# Nanobody side chains at the surface of a fungal cupin protein

The target was an (S)-ureidoglycine aminohydrolase cupin domain-containing protein from the mushroom order Agaricales, or possibly one domain of it. The site combined several β-strands with neighbouring loops, and the binders were a ranked series of variants of one nanobody. All structures and effects on binding described here were inferred by computation, and none was measured.

Target sequence: MRLRNWKETVAPTIEDTLRDVHPHTLEEGFHWYAPPGQHVWIKCGDEEGKNVKWRQGTIGGEGDMVFCPMGPFRTYEVYYTVKRKEYKVLMTPGLQPELKPDTPEVRELLRQDGVFI

Starting nanobody: EVQLVESGGGLVQPGGSLRLSCAASGFTFRSTTMAWYRQAPGKGRELVAGISDDLIFYYADSVKGRFTISRDNAKNTLYLQMNSLRPEDTAVYYCAALTRDYRTPGLVLHWGQGTLVTVSS

Numbering runs sequentially along each chain and follows no antibody scheme. At the start, the nanobody's framework and its three binding loops, CDR1, CDR2 and CDR3, gathered around the target loop from Asp64 to Pro72. CDR3 also reached the target's acidic loop around Glu47 and its strand from Val89 to Met91. Each mutant was made from the best design so far.

## CDR3 along the strand and the acidic loop

Leu107Phe, in CDR3, raised predicted affinity. The leucine had formed a main-chain hydrogen bond with target Leu90, and phenylalanine kept it while resting against target Val66. The larger ring probably covered this hydrophobic spot better, although other CDR3 contacts shifted too: binder Asp101 took over from Thr104 at target Val89, and binder Tyr102 took over from Arg103 in bonding to the backbone of target Glu47. The replacement was carried forward.

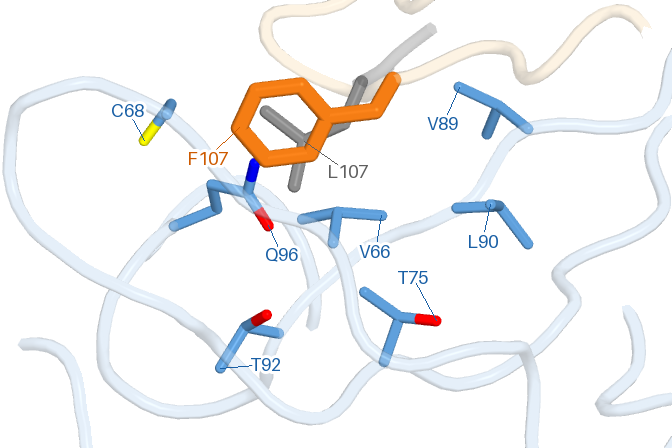
Leu107Phe near target Val66, Val89 and Leu90, with the old side chain in gray, the new one in orange and target residues in blue. In every panel, a dashed line is a polar contact in that particular model; the text follows the consensus of the predictions, so the two can differ.

Tyr102Ile, in the same loop, ranked worse. Besides its hydrogen bond, the tyrosine had lain along target Glu47, Glu48 and Gly49, whereas isoleucine found no lasting partner. A purely hydrocarbon side chain presumably offered little to such an acidic loop, and tyrosine stayed.

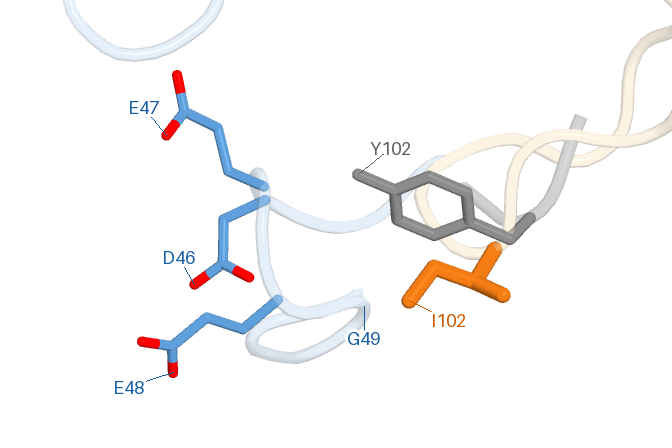
Tyr102Ile beside target Asp46, Glu47, Glu48 and Gly49.

## Around target Val66 and Phe67

With Tyr58Val, in CDR2, predicted affinity fell sharply. The tyrosine had leaned on target Phe67 and Pro72, both natural partners for an aromatic ring. The mutant could not be placed reliably on the target, so it is only an inference that valine was too short to serve both.

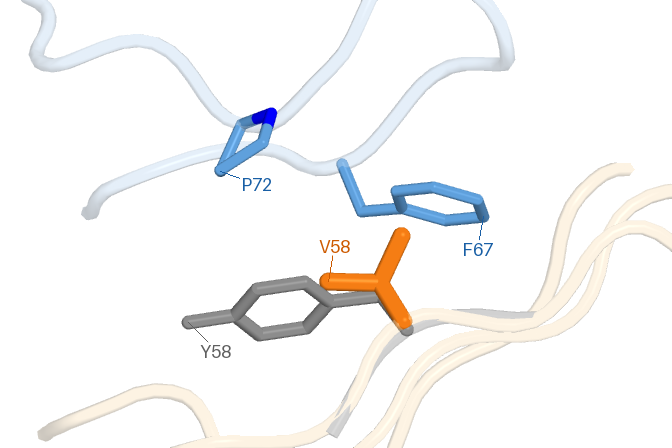
Tyr58Val laid onto the earlier design's pose, with target Phe67 and Pro72.

Phe107Ser, in CDR3, was far inferior by the score and yielded no dependable model of the complex. Serine could in principle still make the main-chain bond to target Leu90, but it could hardly cover Val66 as the ring had. The order of phenylalanine, then leucine, then serine suggested that hydrophobic bulk mattered here.

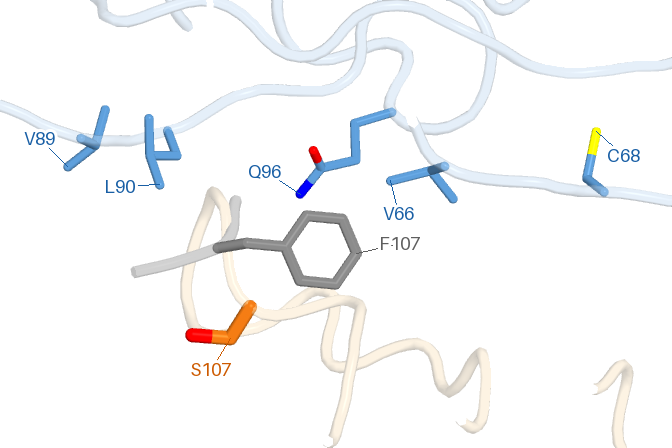
Phe107Ser with target Val66, Cys68, Val89 and Leu90.

The CDR2 mutant Tyr58Ile also ranked far worse, and its binding arrangement was uncertain. Isoleucine is larger than valine and just as nonpolar, so hydrophobicity alone seemed insufficient. Target Phe67 and Pro72 probably favored the reach and flat face of tyrosine over either branched side chain.

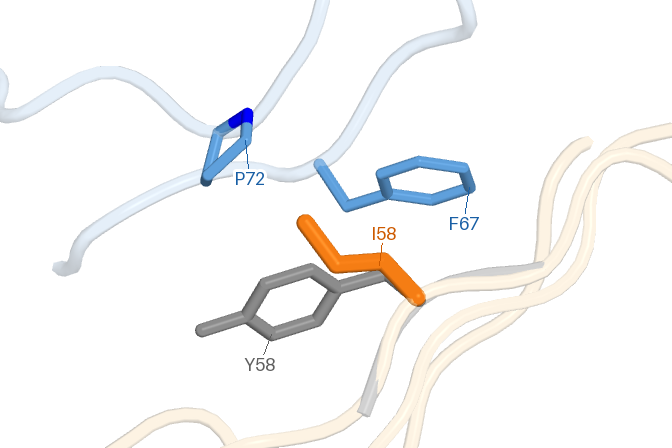
Tyr58Ile superimposed on the earlier design's pose, beside target Phe67 and Pro72.

Gly50Val made the nanobody much less likely to bind, by the model. This CDR2 glycine had only grazed target Phe67, and the mutant had no trustworthy placement. A light contact need not mean spare room: the absence of a side chain may have been what let the target's ring fit.

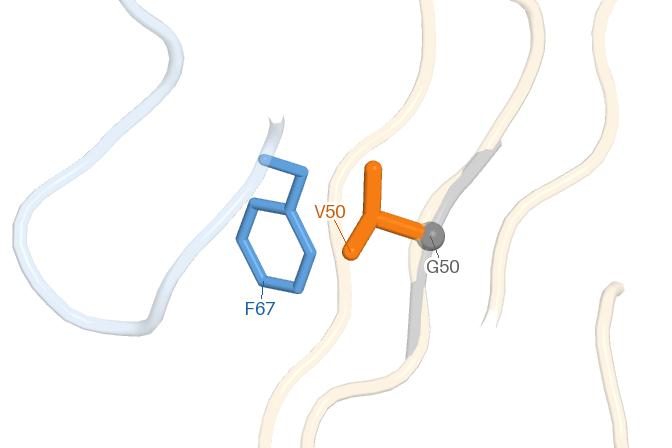
Gly50Val laid onto the earlier design's pose, next to target Phe67.

Leu98Tyr, in CDR3, was expected to reduce affinity greatly. The leucine had sat against target Val66, and no convincing complex emerged with tyrosine. A longer, rigid side chain with a polar tip may not have fitted that space. None of these replacements was kept, leaving the Leu107Phe mutant as the best design so far.

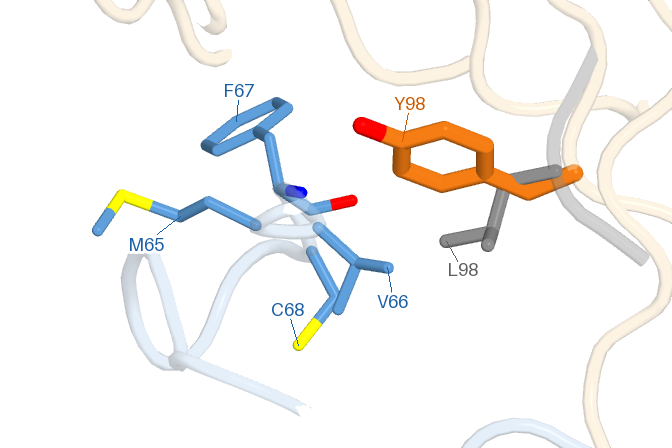
Leu98Tyr overlaid on the earlier design's pose, with target Met65, Val66, Phe67 and Cys68.

## CDR3 near target Met91 and Gln96

Gly106Ser ranked far worse and was dropped. The glycine had brushed target Val89, Leu90, Met91 and Gln96, while serine pressed against Val89 and hydrogen-bonded to the Leu90 backbone. Elsewhere, however, binder Asp101, Tyr102 and Arg103 lost interactions with target Val89, Glu47 and Asp46, respectively. Glycine's flexible backbone may have allowed a loop shape worth more than the new local bond.

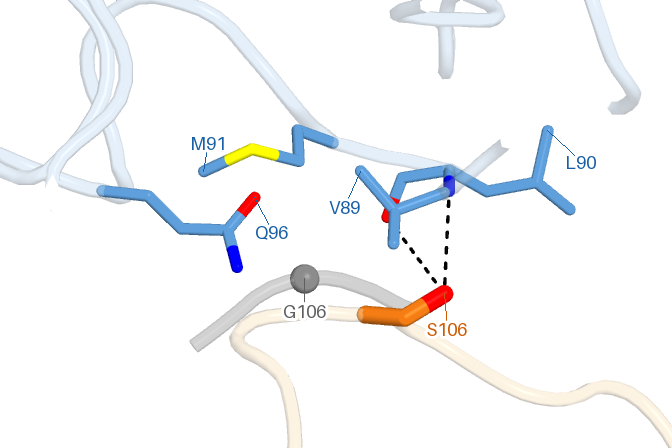
Gly106Ser among target Val89, Leu90, Met91 and Gln96.

Next door, Pro105Glu was superior by the score. Proline had touched target Met91, Gln96 and Glu98, with a backbone hydrogen bond to Gln96. Glutamate kept only the contact with Glu98, a like charge, so its own contacts did not explain the gain. Removing the rigid proline may have let the loop settle, since binder Thr104 now met target Val89 and binder Phe107 lay against target Leu90 and Leu95. Leu107Phe/Pro105Glu became the best design so far.

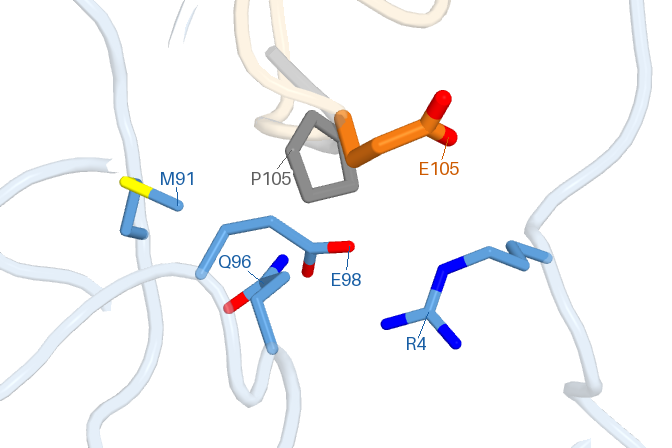
Pro105Glu with target Arg4, Met91, Gln96 and Glu98.

## CDR2 over target Phe67 and Pro69

Tyr58Val, made again on this new background, lowered predicted affinity. This time the complex could be modelled: valine still reached target Phe67 but not Pro72, and the binder's framework Leu47 lost hold of target Met65 and Phe67. That supported the idea that the tyrosine ring spanned the patch, and it was retained.

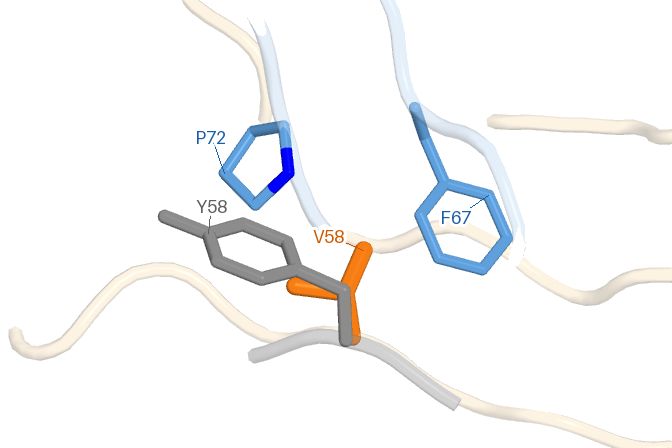
Tyr58Val facing target Phe67 and Pro72.

Ile51Val ranked about the same and was not adopted. Both side chains made only glancing contact with target Phe67, so losing a methyl group probably mattered little, even though binder Leu47 parted from target Met65.

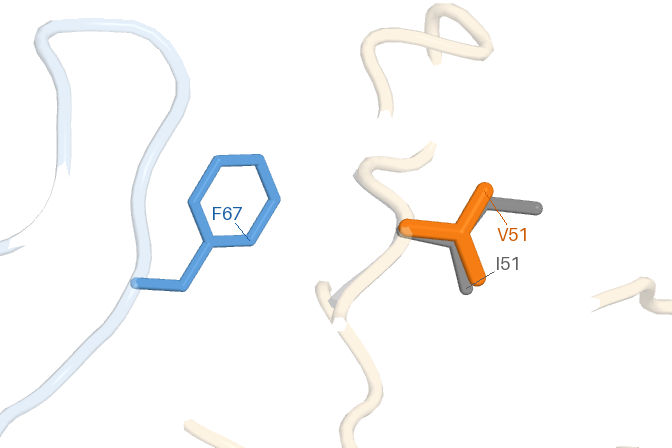
Ile51Val near target Phe67.

Ile56Val likewise left predicted affinity essentially unchanged. Valine preserved the contact with target Pro69 and added one with Phe67, to no evident benefit. Either branched hydrophobic residue appeared adequate, and isoleucine remained.

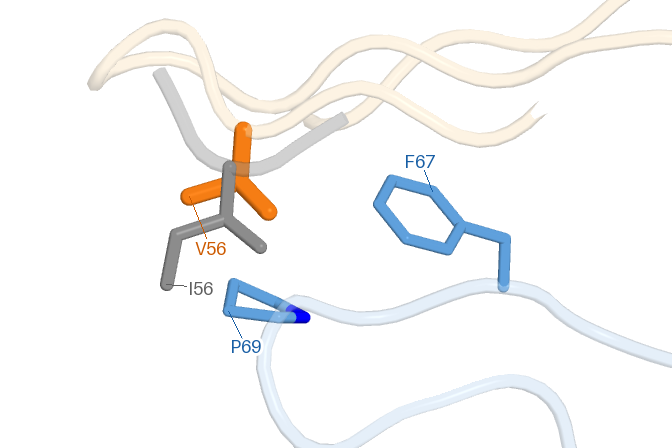
Ile56Val alongside target Phe67 and Pro69.

## The two ends of the stretch from target Asp64 to Pro69

Leu109Trp, in CDR3, caused a large fall in predicted affinity and was discarded. The leucine had nestled among target Asp64, Val66 and Leu90, bridging loop and strand. The model could not settle on an arrangement with tryptophan, whose double ring was plausibly too large for that junction.

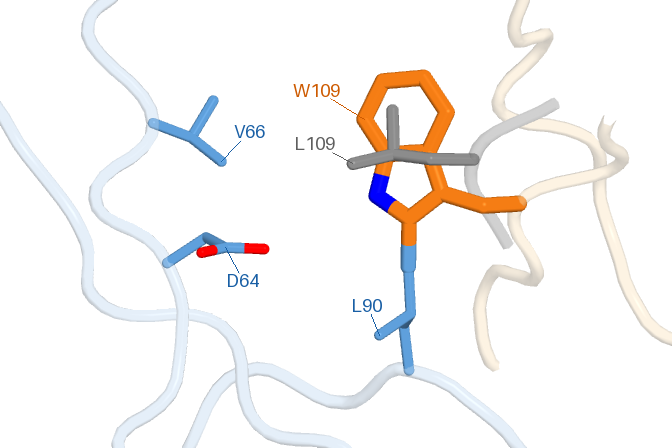
Leu109Trp with target Asp64, Val66 and Leu90.

Ser52Phe, in CDR2, was neither superior nor inferior by the score. Both residues touched target Pro69, so there seemed to be room for a ring but no reward for it. In CDR3, Arg103 replaced Tyr102 against target Glu47 and lost its hydrogen bond to target Tyr80. Serine was kept.

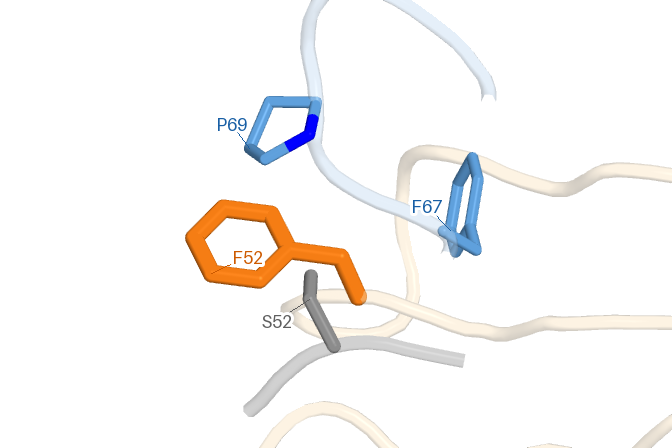
Ser52Phe beside target Phe67 and Pro69.

## The strand surface and the charged margins

The CDR3 mutant Thr104Leu was much less likely to bind, by the model, and was set aside. Threonine had fitted among target Ile42, Cys44, Tyr80 and Val89, and leucine kept all but Ile42. Binder Asp101 also left target Val89, binder Arg103 lost its bond to target Tyr80, and binder Glu105 came close to the like charge of target Glu98. The bigger side chain may have pushed the loop out of position.

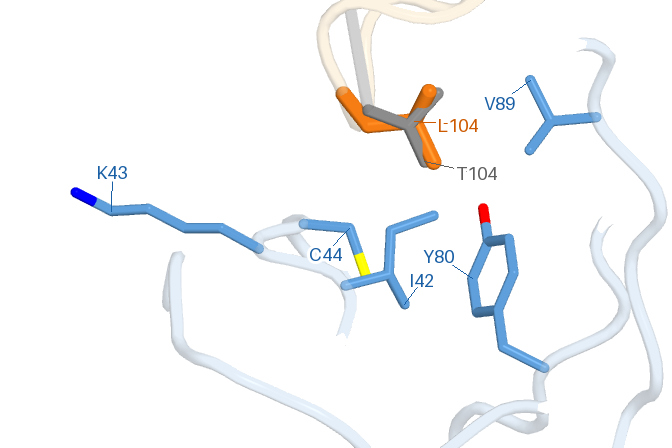
Thr104Leu among target Ile42, Cys44, Tyr80 and Val89.

Asp54Phe, in CDR2, made no appreciable difference to the ranking and was not carried forward. The aspartate's salt bridge with target Arg2 disappeared, and phenylalanine formed no stable contact instead. Salt bridges exposed to water often contribute little, which may have been the case here.

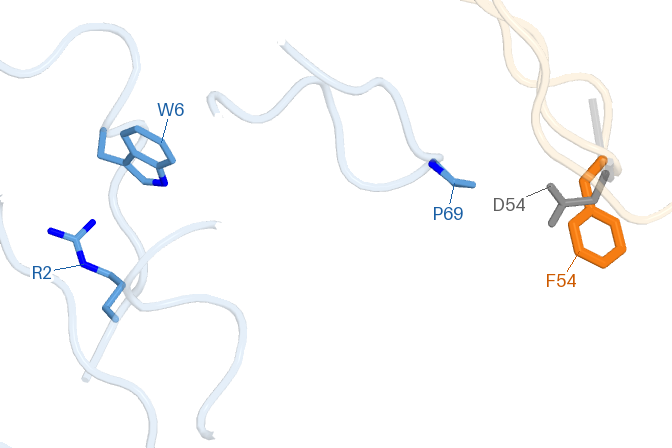
Asp54Phe with target Arg2, Trp6 and Pro69.

Tyr102Arg, in CDR3, was expected to enhance affinity and was kept. Arginine gave up the tyrosine's hydrogen bond and only skimmed target Glu47, Glu48 and Gly49, while binder Thr104 and Phe107 lost packing against target Val89 and Leu90, respectively. Direct contacts therefore did not explain the result. Longer-range attraction to the acidic loop would fit all three residues tried: arginine offered a positive charge, tyrosine a hydrogen bond, and isoleucine neither.

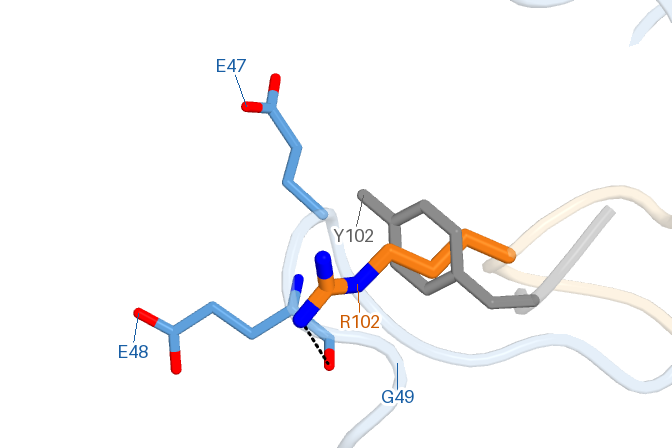
Tyr102Arg next to target Glu47, Glu48 and Gly49.

## The interface as a whole

The best design overall was Tyr102Arg/Pro105Glu/Leu107Phe, with every replacement in CDR3. It ranked far better than the start, and its interface was predicted with confidence.

Final nanobody: EVQLVESGGGLVQPGGSLRLSCAASGFTFRSTTMAWYRQAPGKGRELVAGISDDLIFYYADSVKGRFTISRDNAKNTLYLQMNSLRPEDTAVYYCAALTRDRRTEGFVLHWGQGTLVTVSS

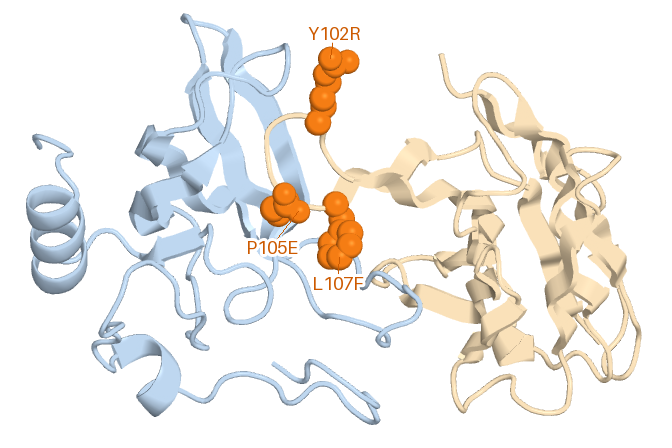
The whole final complex, with the target in pale blue, the binder in pale orange and the side chains that differ from the start as orange spheres.

The predictions favored a binder that closely enclosed target Val66 and Phe67, with aromatic rings at binder positions 58 and 107, leucine-sized side chains at 98 and 109, and glycine at 50. In the framework, Arg45 formed a salt bridge with target Asp64 and Tyr37 bonded to the backbone of target Met65, though neither was varied. Along CDR3, the model preferred a positive charge at 102, a compact threonine at 104, glutamate over proline at 105, and glycine at 106. Binder positions 51, 52, 54 and 56 tolerated the replacements tried but gained nothing from them.

The changes to avoid, by these predictions, were trading the rings at 58 or 107 for smaller side chains, putting an aliphatic residue at 102, enlarging 98, 104 or 109, and giving a side chain to either glycine.